# Fitting a helical minibinder to an acetyltransferase

How can a small protein cover a surface that mixes acidic side chains, small hydroxyl groups and exposed hydrophobic patches? Burying nonpolar atoms is favorable, but polar groups stripped of water need new partners. This site on ribosomal protein S18-alanine N-acetyltransferase from Erysipelotrichia poses that problem for a 65-residue, two-helix binder.

Target sequence: MSFKTHIRLMTIDDLDQVMEIENDSFVAPWQRQDFLYELNDNPVNVIFVLEVEVNGKNEIAGFIDFMVTFNSSTISQIAISERYRHHKLGTKLLNKMFEYLRNDYREIVETITLEVRTHNKSAIAFYEKNGFEGVLIKPHYYDNGDDALYMVRRLI

Starting binder: MEKWKQYEAVTRTEKRIENQADLLGFLIEEGELSDEKIIKRLEDIIELGEELIEKYEEFLEELKQ

Predicted starting complex, target first:
């Protein structure tokens, strides 16, 4: 059974649901004030939420948070609620990001980058399926001492 | 202005510089960039560096008052 999905810009009304997903998804989750800064005070940042409609009710199933800097864009976070994982919704969020960059930054943004923990094999496989390539390791990048894999995807 | 917002402004600018520097290094290693393109990317990084200095100066000035 497929869900009806809709991807749109995050608003402040989404914050409670986004915080729930954030806290469930990440070892060192962002705080509420981090999202408030990104929404209100960071003009280079974009957050899309993925809504699902189930039994006539809408809820947030995931989000993607990214920045644009000159000719590159960096994914800060992507997460899907545990309830909705394994339905390719992460790919839908990535494709929305790619489409947005192609339309709003046509021929300006050339490259997309991210960091991911080297031991997070499922995330790395997800990014590789979506055209990202691991290119270097940043040792002890995370506060707990974990290494990061720096991944790059060309958009042009 | 709240100290938290000034801290966020600084740390976001630092992250943007890091990402640009990492990407430049990768692209140089691949041999894809002309000198002209490398110069442009260095100028972009310098622009971010100037922005970062400005943000630190604003933060410092507020603390001194």
């Amino acid at each position: 059974m497929s869900f009806k999905t809709h991807i749109r810009l995050m608003t402040i009304d989404d914050l409670d649901q986004v915080m729930e997903i954030e806290n469930d998804s990440f070892v060192a989750p962002w705080q509420r004030q981090d999202f408030l800064y990104e929404l209100n005070d960071n003009p280079v940042n974009v957050i899309f939420v993925l809504e699902v409609e189930v039994n006539g009710k809408n809820e947030i199933a995931g989000f993607i948070d990214f920045m644009v800097t000159f000719n590159s864009s960096t994914i800060s976070q992507i997460a899907i609620s545990e309830r909705y994982r394994h339905h390719k919704l992460g790919t839908k969020l990535l494709n929305k990001m790619f489409e947005y960059l192609r339309n709003d930054y046509r021929e300006i943004v050339e490259t997309i980058t991210l960091e991911v923990r080297t031991h997070n094999k499922s995330a790395i496989a997800f990014y590789e399926k979506n055209g990202f390539e691991g290119v270097l390791i940043k040792p002890h990048y995370y506060d707990n001492g974990d290494d990061a894999l720096y991944m790059v995807r060309r958009l042009i | 202005m709240e100290k938290w917002k000034q801290y966020e402004a600084v740390t976001r600018t630092e992250k943007r510089i890091e990402n640009q520097a990492d990407l430049l290094g990768f692209l140089i290693e691949e041999g894809e960039l002309s000198d002209e393109k490398i110069i442009k990317r260095l100028e972009d990084i310098i622009e971010l560096g100037e922005e970062l200095i400005e943000k630190y100066e604003e933060f410092l000035e507020e603390l001194k008052q």

All structures and outcomes here are computed predictions, not measurements. The binder's first helix runs across the target's helices and strands, while its second meets the target loop around Phe70. Each step makes substitutions in the binder, starting from the best design so far, and is ranked against that design.

## Step 1: Ala9Pro and Lys37Glu

Ala9Pro with Lys37Glu ranks lower and is dropped. Pro9 sits more snugly against target Tyr37, but binder Trp4 loses target Gln33, and binder Lys5 loses its salt bridge to target Asp41. Binder position 37 has no lasting contact either way. Proline may distort the first helix.

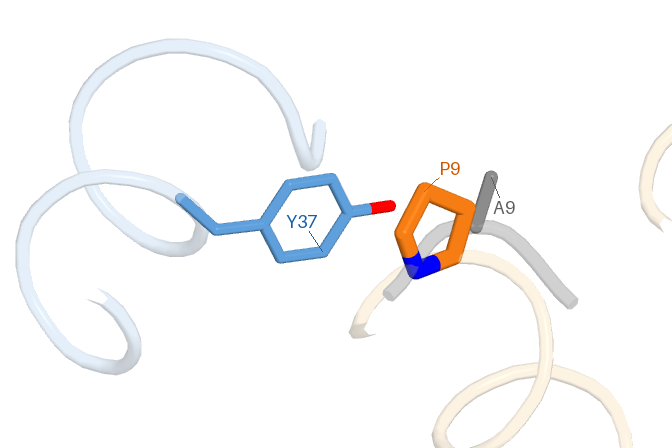
Ala9Pro beside target Tyr37, with the old side chain gray, the new one orange and the target blue. Each close-up shows one of several predicted models, with close polar atoms joined by dashes; only those that persist from model to model count as bonds in the text.

## Step 2: Asp44Glu and Leu48Phe

Asp44Glu with Leu48Phe ranks far lower and is discarded. Both original second-helix residues rest against target Phe70. The larger replacements might crowd that loop, but the variant cannot be placed reliably, so its contacts are unknown.

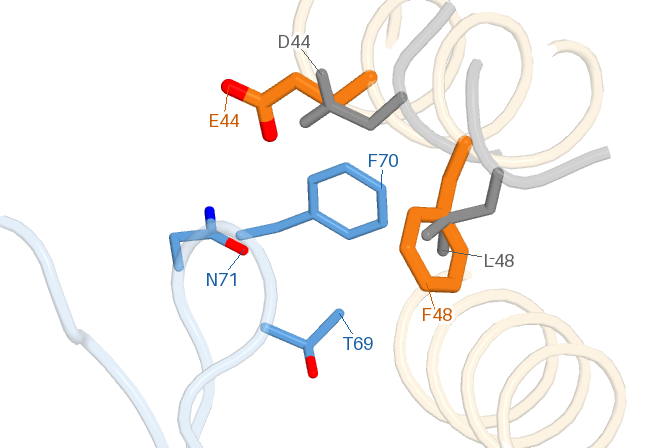
Asp44Glu and Leu48Phe near target Thr69, Phe70 and Asn71.

## Step 3: Arg16Val, Phe26Trp and Arg41His

Together, Arg16Val, Phe26Trp and Arg41His rank lower and are set aside. Binder Arg16 spans target Val44, Met67 and Thr69, whereas valine reaches only Met67. His41 gives up the salt bridge to target Glu110. These losses may outweigh Trp26's added contact with target Arg154.

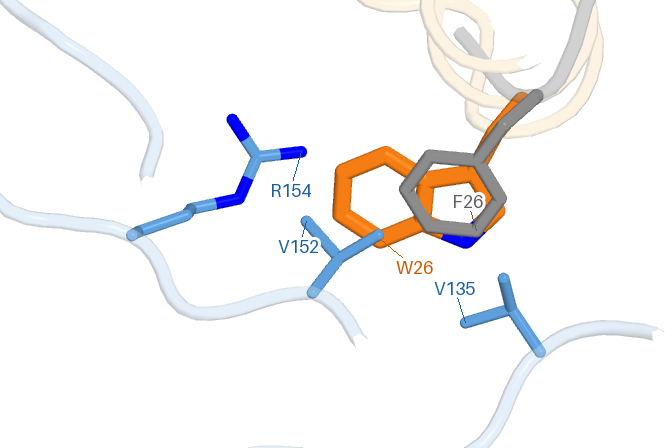
Phe26Trp with target Val135, Val152 and Arg154.

## Step 4: Glu8Leu and Leu27Glu

With Glu8Leu and Leu27Glu, the design ranks higher, and both are kept. Glu8 holds a negative charge near target Asp34, while Leu8 lies against Asp34 and Tyr37 without that repulsion, a plausible source of the gain. Binder position 27 merely shifts from grazing target Arg154 to grazing Asn71.

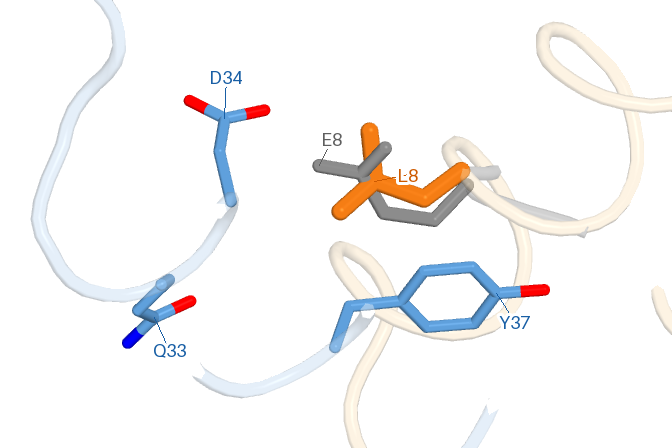
Glu8Leu beside target Gln33, Asp34 and Tyr37.

## Step 5: Asn19Tyr and Gln20Ser

Asn19Tyr plus Gln20Ser ranks far lower and is rejected. The original first-helix amides hydrogen-bond to target Thr69, Asn71, Ser72 and Thr74. No dependable complex emerges, so disruption of this network by a bulky ring or a shortened side chain remains an inference.

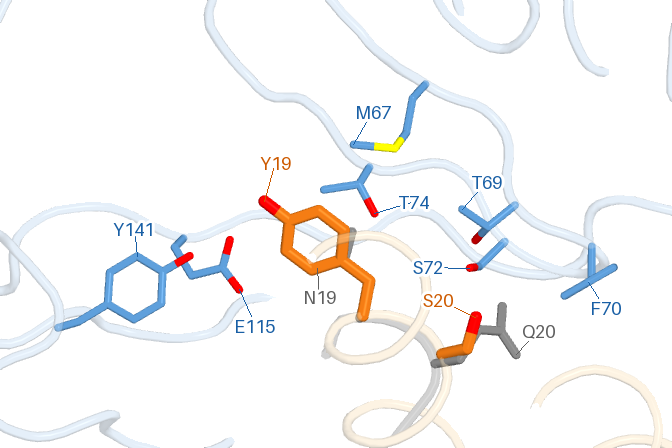
Asn19Tyr and Gln20Ser near target Thr69, Ser72 and Thr74.

## Step 6: Arg41Lys and Asp44Glu

Arg41Lys and Asp44Glu leave the ranking about level and are not adopted. Lys41 loses the bridge to target Glu110, perhaps offset by one between binder Glu30 and target Arg154. Glu44 still meets target Phe70, which points suspicion in step 2 toward Leu48Phe.

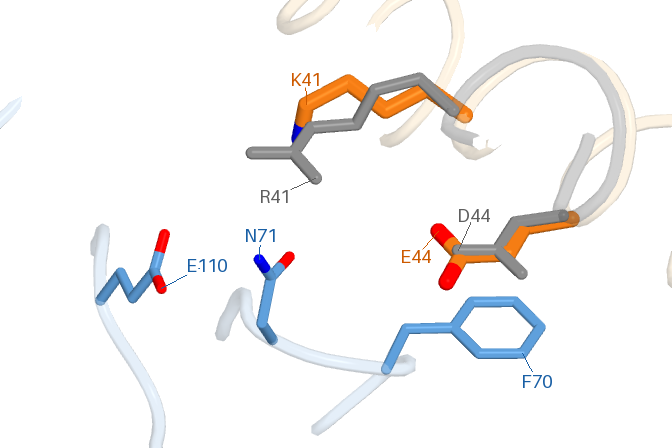
Arg41Lys and Asp44Glu with target Phe70, Asn71 and Glu110.

## Step 7: Leu8Trp, Lys15Tyr and Ile28Val

The combination of Leu8Trp, Lys15Tyr and Ile28Val ranks higher and is carried forward. Trp8 adds contact with target Trp30 and a hydrogen bond to Glu38. Tyr15 exchanges a salt bridge with target Glu115 for a hydrogen bond and covers target Met67 and Thr74. Binder Arg12 gains hydrogen bonds to target Asn45 and Ser76, while Val28 stays off the interface. No single substitution can take the credit.

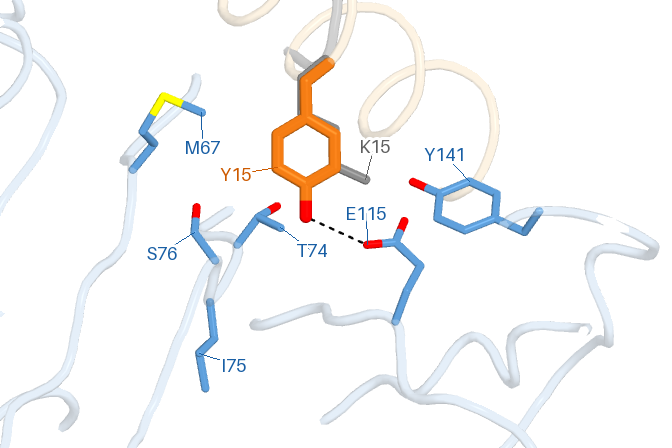
Lys15Tyr among target Met67, Thr74, Glu115 and Tyr141.

## Step 8: Trp4Asn, Arg41Tyr and Asp44Ile

Trp4Asn, Arg41Tyr and Asp44Ile together rank about the same and are not retained. Asn4 leaves target Gln33, Tyr41 forfeits the bridge to target Glu110, and Ile44 keeps target Phe70. The lost contacts seem dispensable, although a new bridge from binder Glu27 to target Arg154 may compensate.

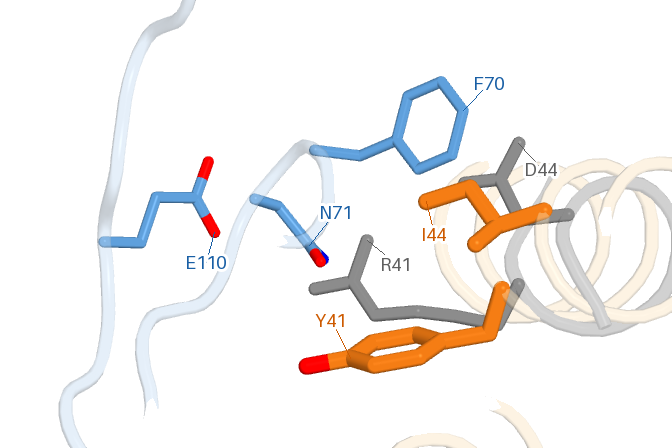
Asp44Ile and Arg41Tyr near target Phe70, Asn71 and Glu110.

## Step 9: Ala9Ser, Arg41Leu and Glu47Ser

A variant carrying Ala9Ser, Arg41Leu and Glu47Ser ranks far lower and is dropped. Ser9 gains a hydrogen bond to target Tyr37, but Leu41 loses target Glu110 and Ser47 only brushes target Phe70. Since other Arg41 replacements are tolerated, the serines may be responsible, through lost packing or weaker helix formation.

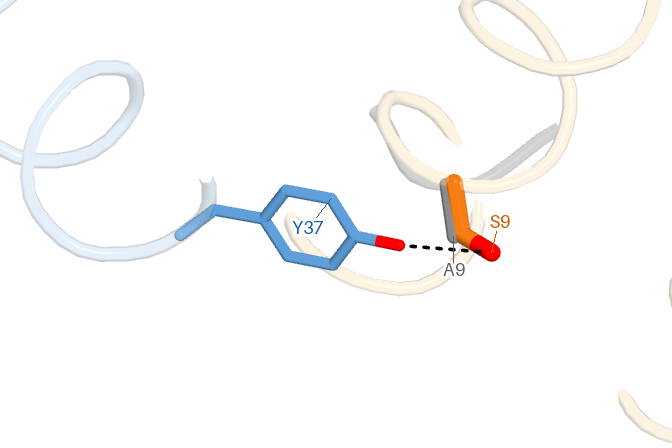
Ala9Ser beside target Tyr37.

## Step 10: Asn19Asp and Asp44Asn

Asn19Asp with Asp44Asn ranks higher and becomes the best design so far. Asn19 leans on target Thr74, whereas Asp19 hydrogen-bonds to target Ser72, Thr74, Thr113 and Tyr150. Hydroxyl donors suit a carboxylate, probably enough to offset nearby target Glu115. Asn44 maintains contact with target Phe70, and its contribution cannot be separated.

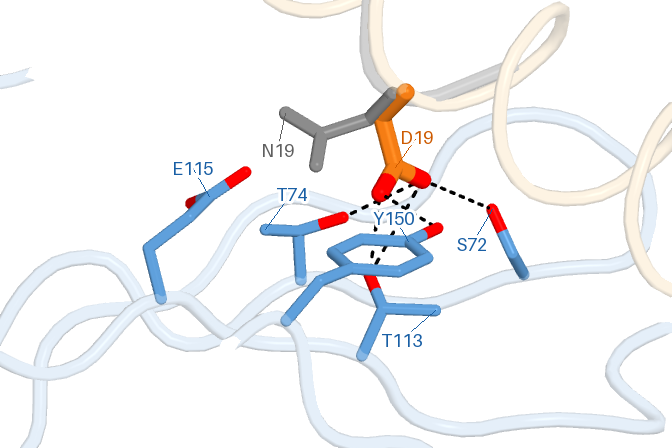
Asn19Asp among target Ser72, Thr74, Thr113, Glu115 and Tyr150.

## Step 11: Trp8Leu and Glu62Lys

After Trp8Leu and Glu62Lys, the ranking is essentially unchanged, and neither is kept. Leu8 retains target Tyr37 but loses Trp30, Asp34 and Glu38, while binder position 62 remains outside the interface. Tryptophan's extra contacts apparently add little.

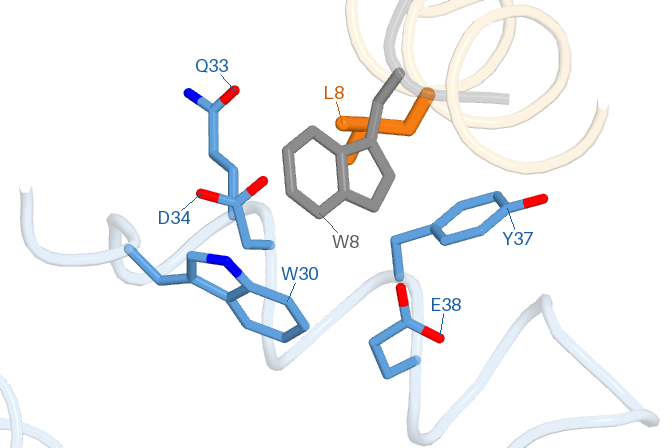
Trp8Leu with target Trp30, Asp34, Tyr37 and Glu38.

## Step 12: Tyr15Asn and Gln20Leu

Tyr15Asn and Gln20Leu together rank far lower and are discarded. Asparagine lacks the ring that covers target Met67 and Thr74, and leucine cannot reproduce glutamine's hydrogen bonds to target Thr69, Asn71 and Ser72. Either loss could matter, but the modelled arrangement is too uncertain to tell.

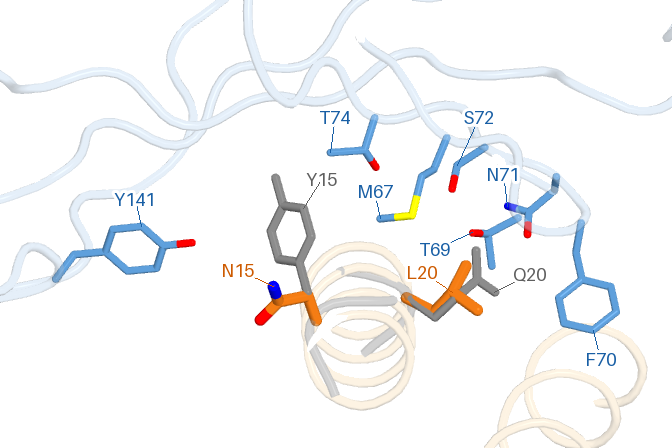
Gln20Leu and Tyr15Asn, overlaid on the earlier design's pose, near target Met67, Thr69, Ser72 and Thr74.

## Step 13: Arg16Trp and Asp22Val

Pairing Arg16Trp with Asp22Val ranks far lower, so neither stays. Trp16 covers the same residues as arginine but loses the hydrogen bond to target Thr69. Val22 adds contact with target Leu136 but cannot bridge to Lys138. Binder Asp19 also loses target Ser72. Hydrophobic contact seems a poor replacement for these polar pairings.

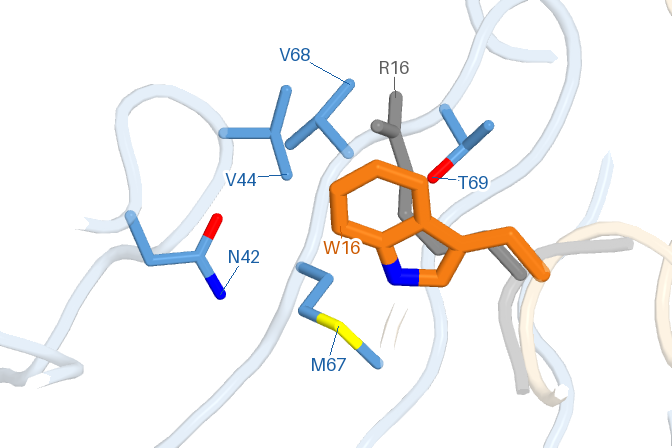
Arg16Trp against target Val44, Met67 and Thr69.

## Step 14: Lys5Met, Arg12Tyr and Glu27Asn

With Lys5Met, Arg12Tyr and Glu27Asn, the design ranks far lower and is rejected. Met5 and Tyr12 lose salt bridges to target Asp41 and Glu38, respectively, although tyrosine still reaches target Asn45 and Met67. Removing positive charge from beside this acidic helix probably costs more than Asn27 saves in repulsion from target Glu110.

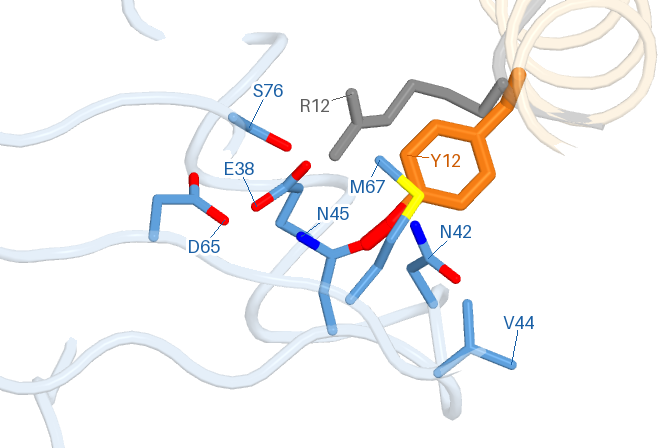
Arg12Tyr among target Glu38, Asn45, Met67 and Ser76.

## Step 15: Trp8Leu and Leu60Ile

Trp8Leu with Leu60Ile ranks about level and is not adopted. Leu8 again keeps only target Tyr37, and binder position 60 makes no persistent contact. This tolerance suggests that Tyr15 matters more than Trp8 in step 7.

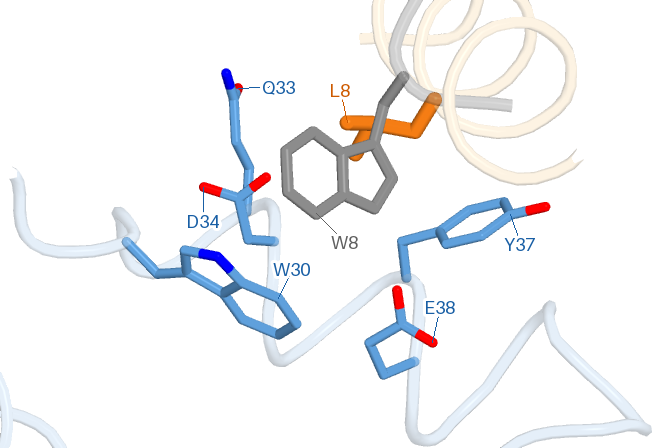
Trp8Leu near target Trp30, Gln33, Asp34 and Tyr37.

## Step 16: Arg16Gln, Gln20Arg and Glu32Tyr

Arg16Gln, Gln20Arg and Glu32Tyr jointly rank lower and are set aside. Gln16 still bonds to target Thr69 but loses Val44. Arg20 reaches target Ser72 and Thr74, possibly competing with binder Asp19, whose bond to that serine disappears. In the binder's loop, Tyr32 settles against target Arg154 without rescuing the variant.

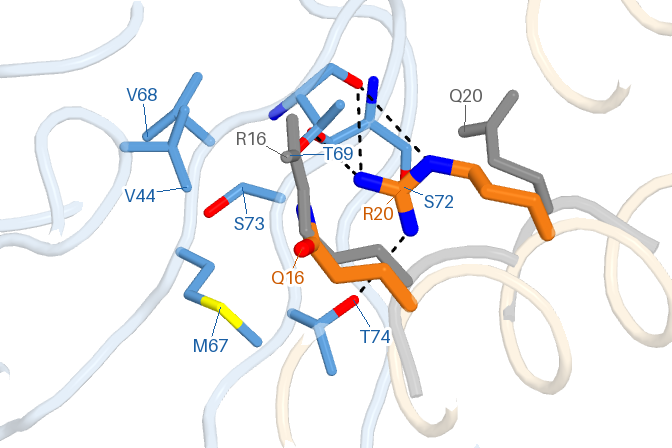
Gln20Arg and Arg16Gln with target Val44, Thr69, Ser72 and Thr74.

## Step 17: Trp4Ile, Trp8Phe and Asp19Ala

The variant with Trp4Ile, Trp8Phe and Asp19Ala ranks lower and is dropped. Ile4 keeps target Gln33 and Phe8 keeps target Asp34 and Tyr37, but Ala19 abandons the hydroxyl network. Because binder positions 4 and 8 tolerate other changes, the missing carboxylate is the likeliest cause.

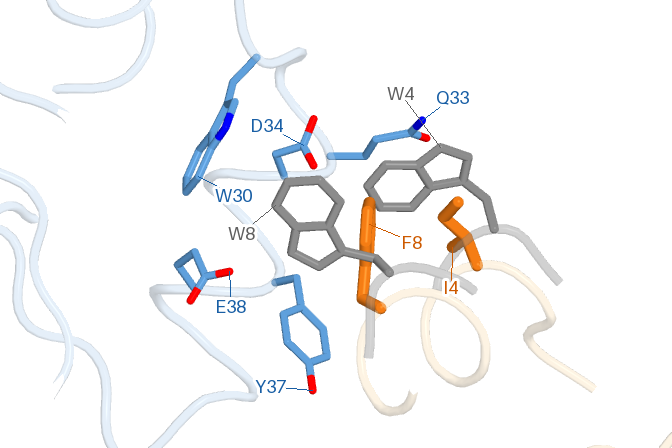
Trp8Phe and Trp4Ile beside target Trp30, Gln33, Asp34 and Tyr37.

## What the target wants from a binder

The best design overall comes from step 10 and ranks far higher than the start, with a confidently predicted interface. It carries Glu8Trp, Lys15Tyr, Asn19Asp, Leu27Glu, Ile28Val and Asp44Asn.

Final binder: MEKWKQYWAVTRTEYRIEDQADLLGFEVEEGELSDEKIIKRLENIIELGEELIEKYEEFLEELKQ

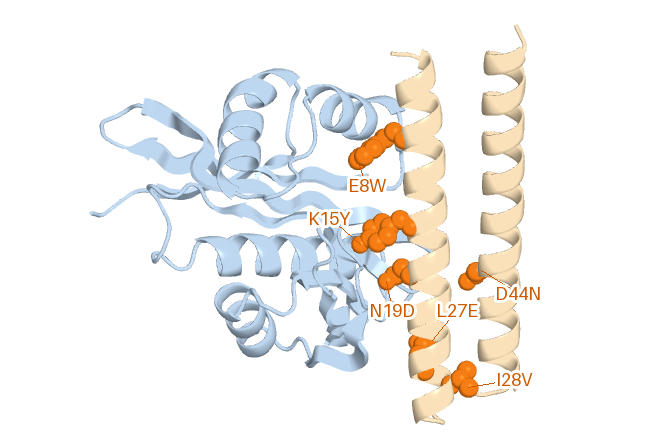
The final complex, with the target pale blue, the binder pale orange and side chains that differ from the start as orange spheres.

The predictions favor an interface carried by the binder's first helix, though grouped substitutions make individual roles inferences. At its center, they favor a carboxylate at position 19 among the target's hydroxyls, glutamine at 20 for the neighboring loop, and tyrosine at 15 over target Met67 and Thr74. Arginine at 16 supplies both reach and hydrogen bonding. Binder Lys5, Arg12 and Asp22 complement target Asp41, Glu38 and Lys138, respectively.

Binder position 8 suits leucine or tryptophan against target Tyr37. Around target Phe70, the predictions favor keeping binder Glu47 and Leu48, while positions 41 and 44 are more forgiving. They disfavor designs that put proline in the first helix, place an acid beside target Asp34, or trade well-matched polar contacts for hydrophobic bulk.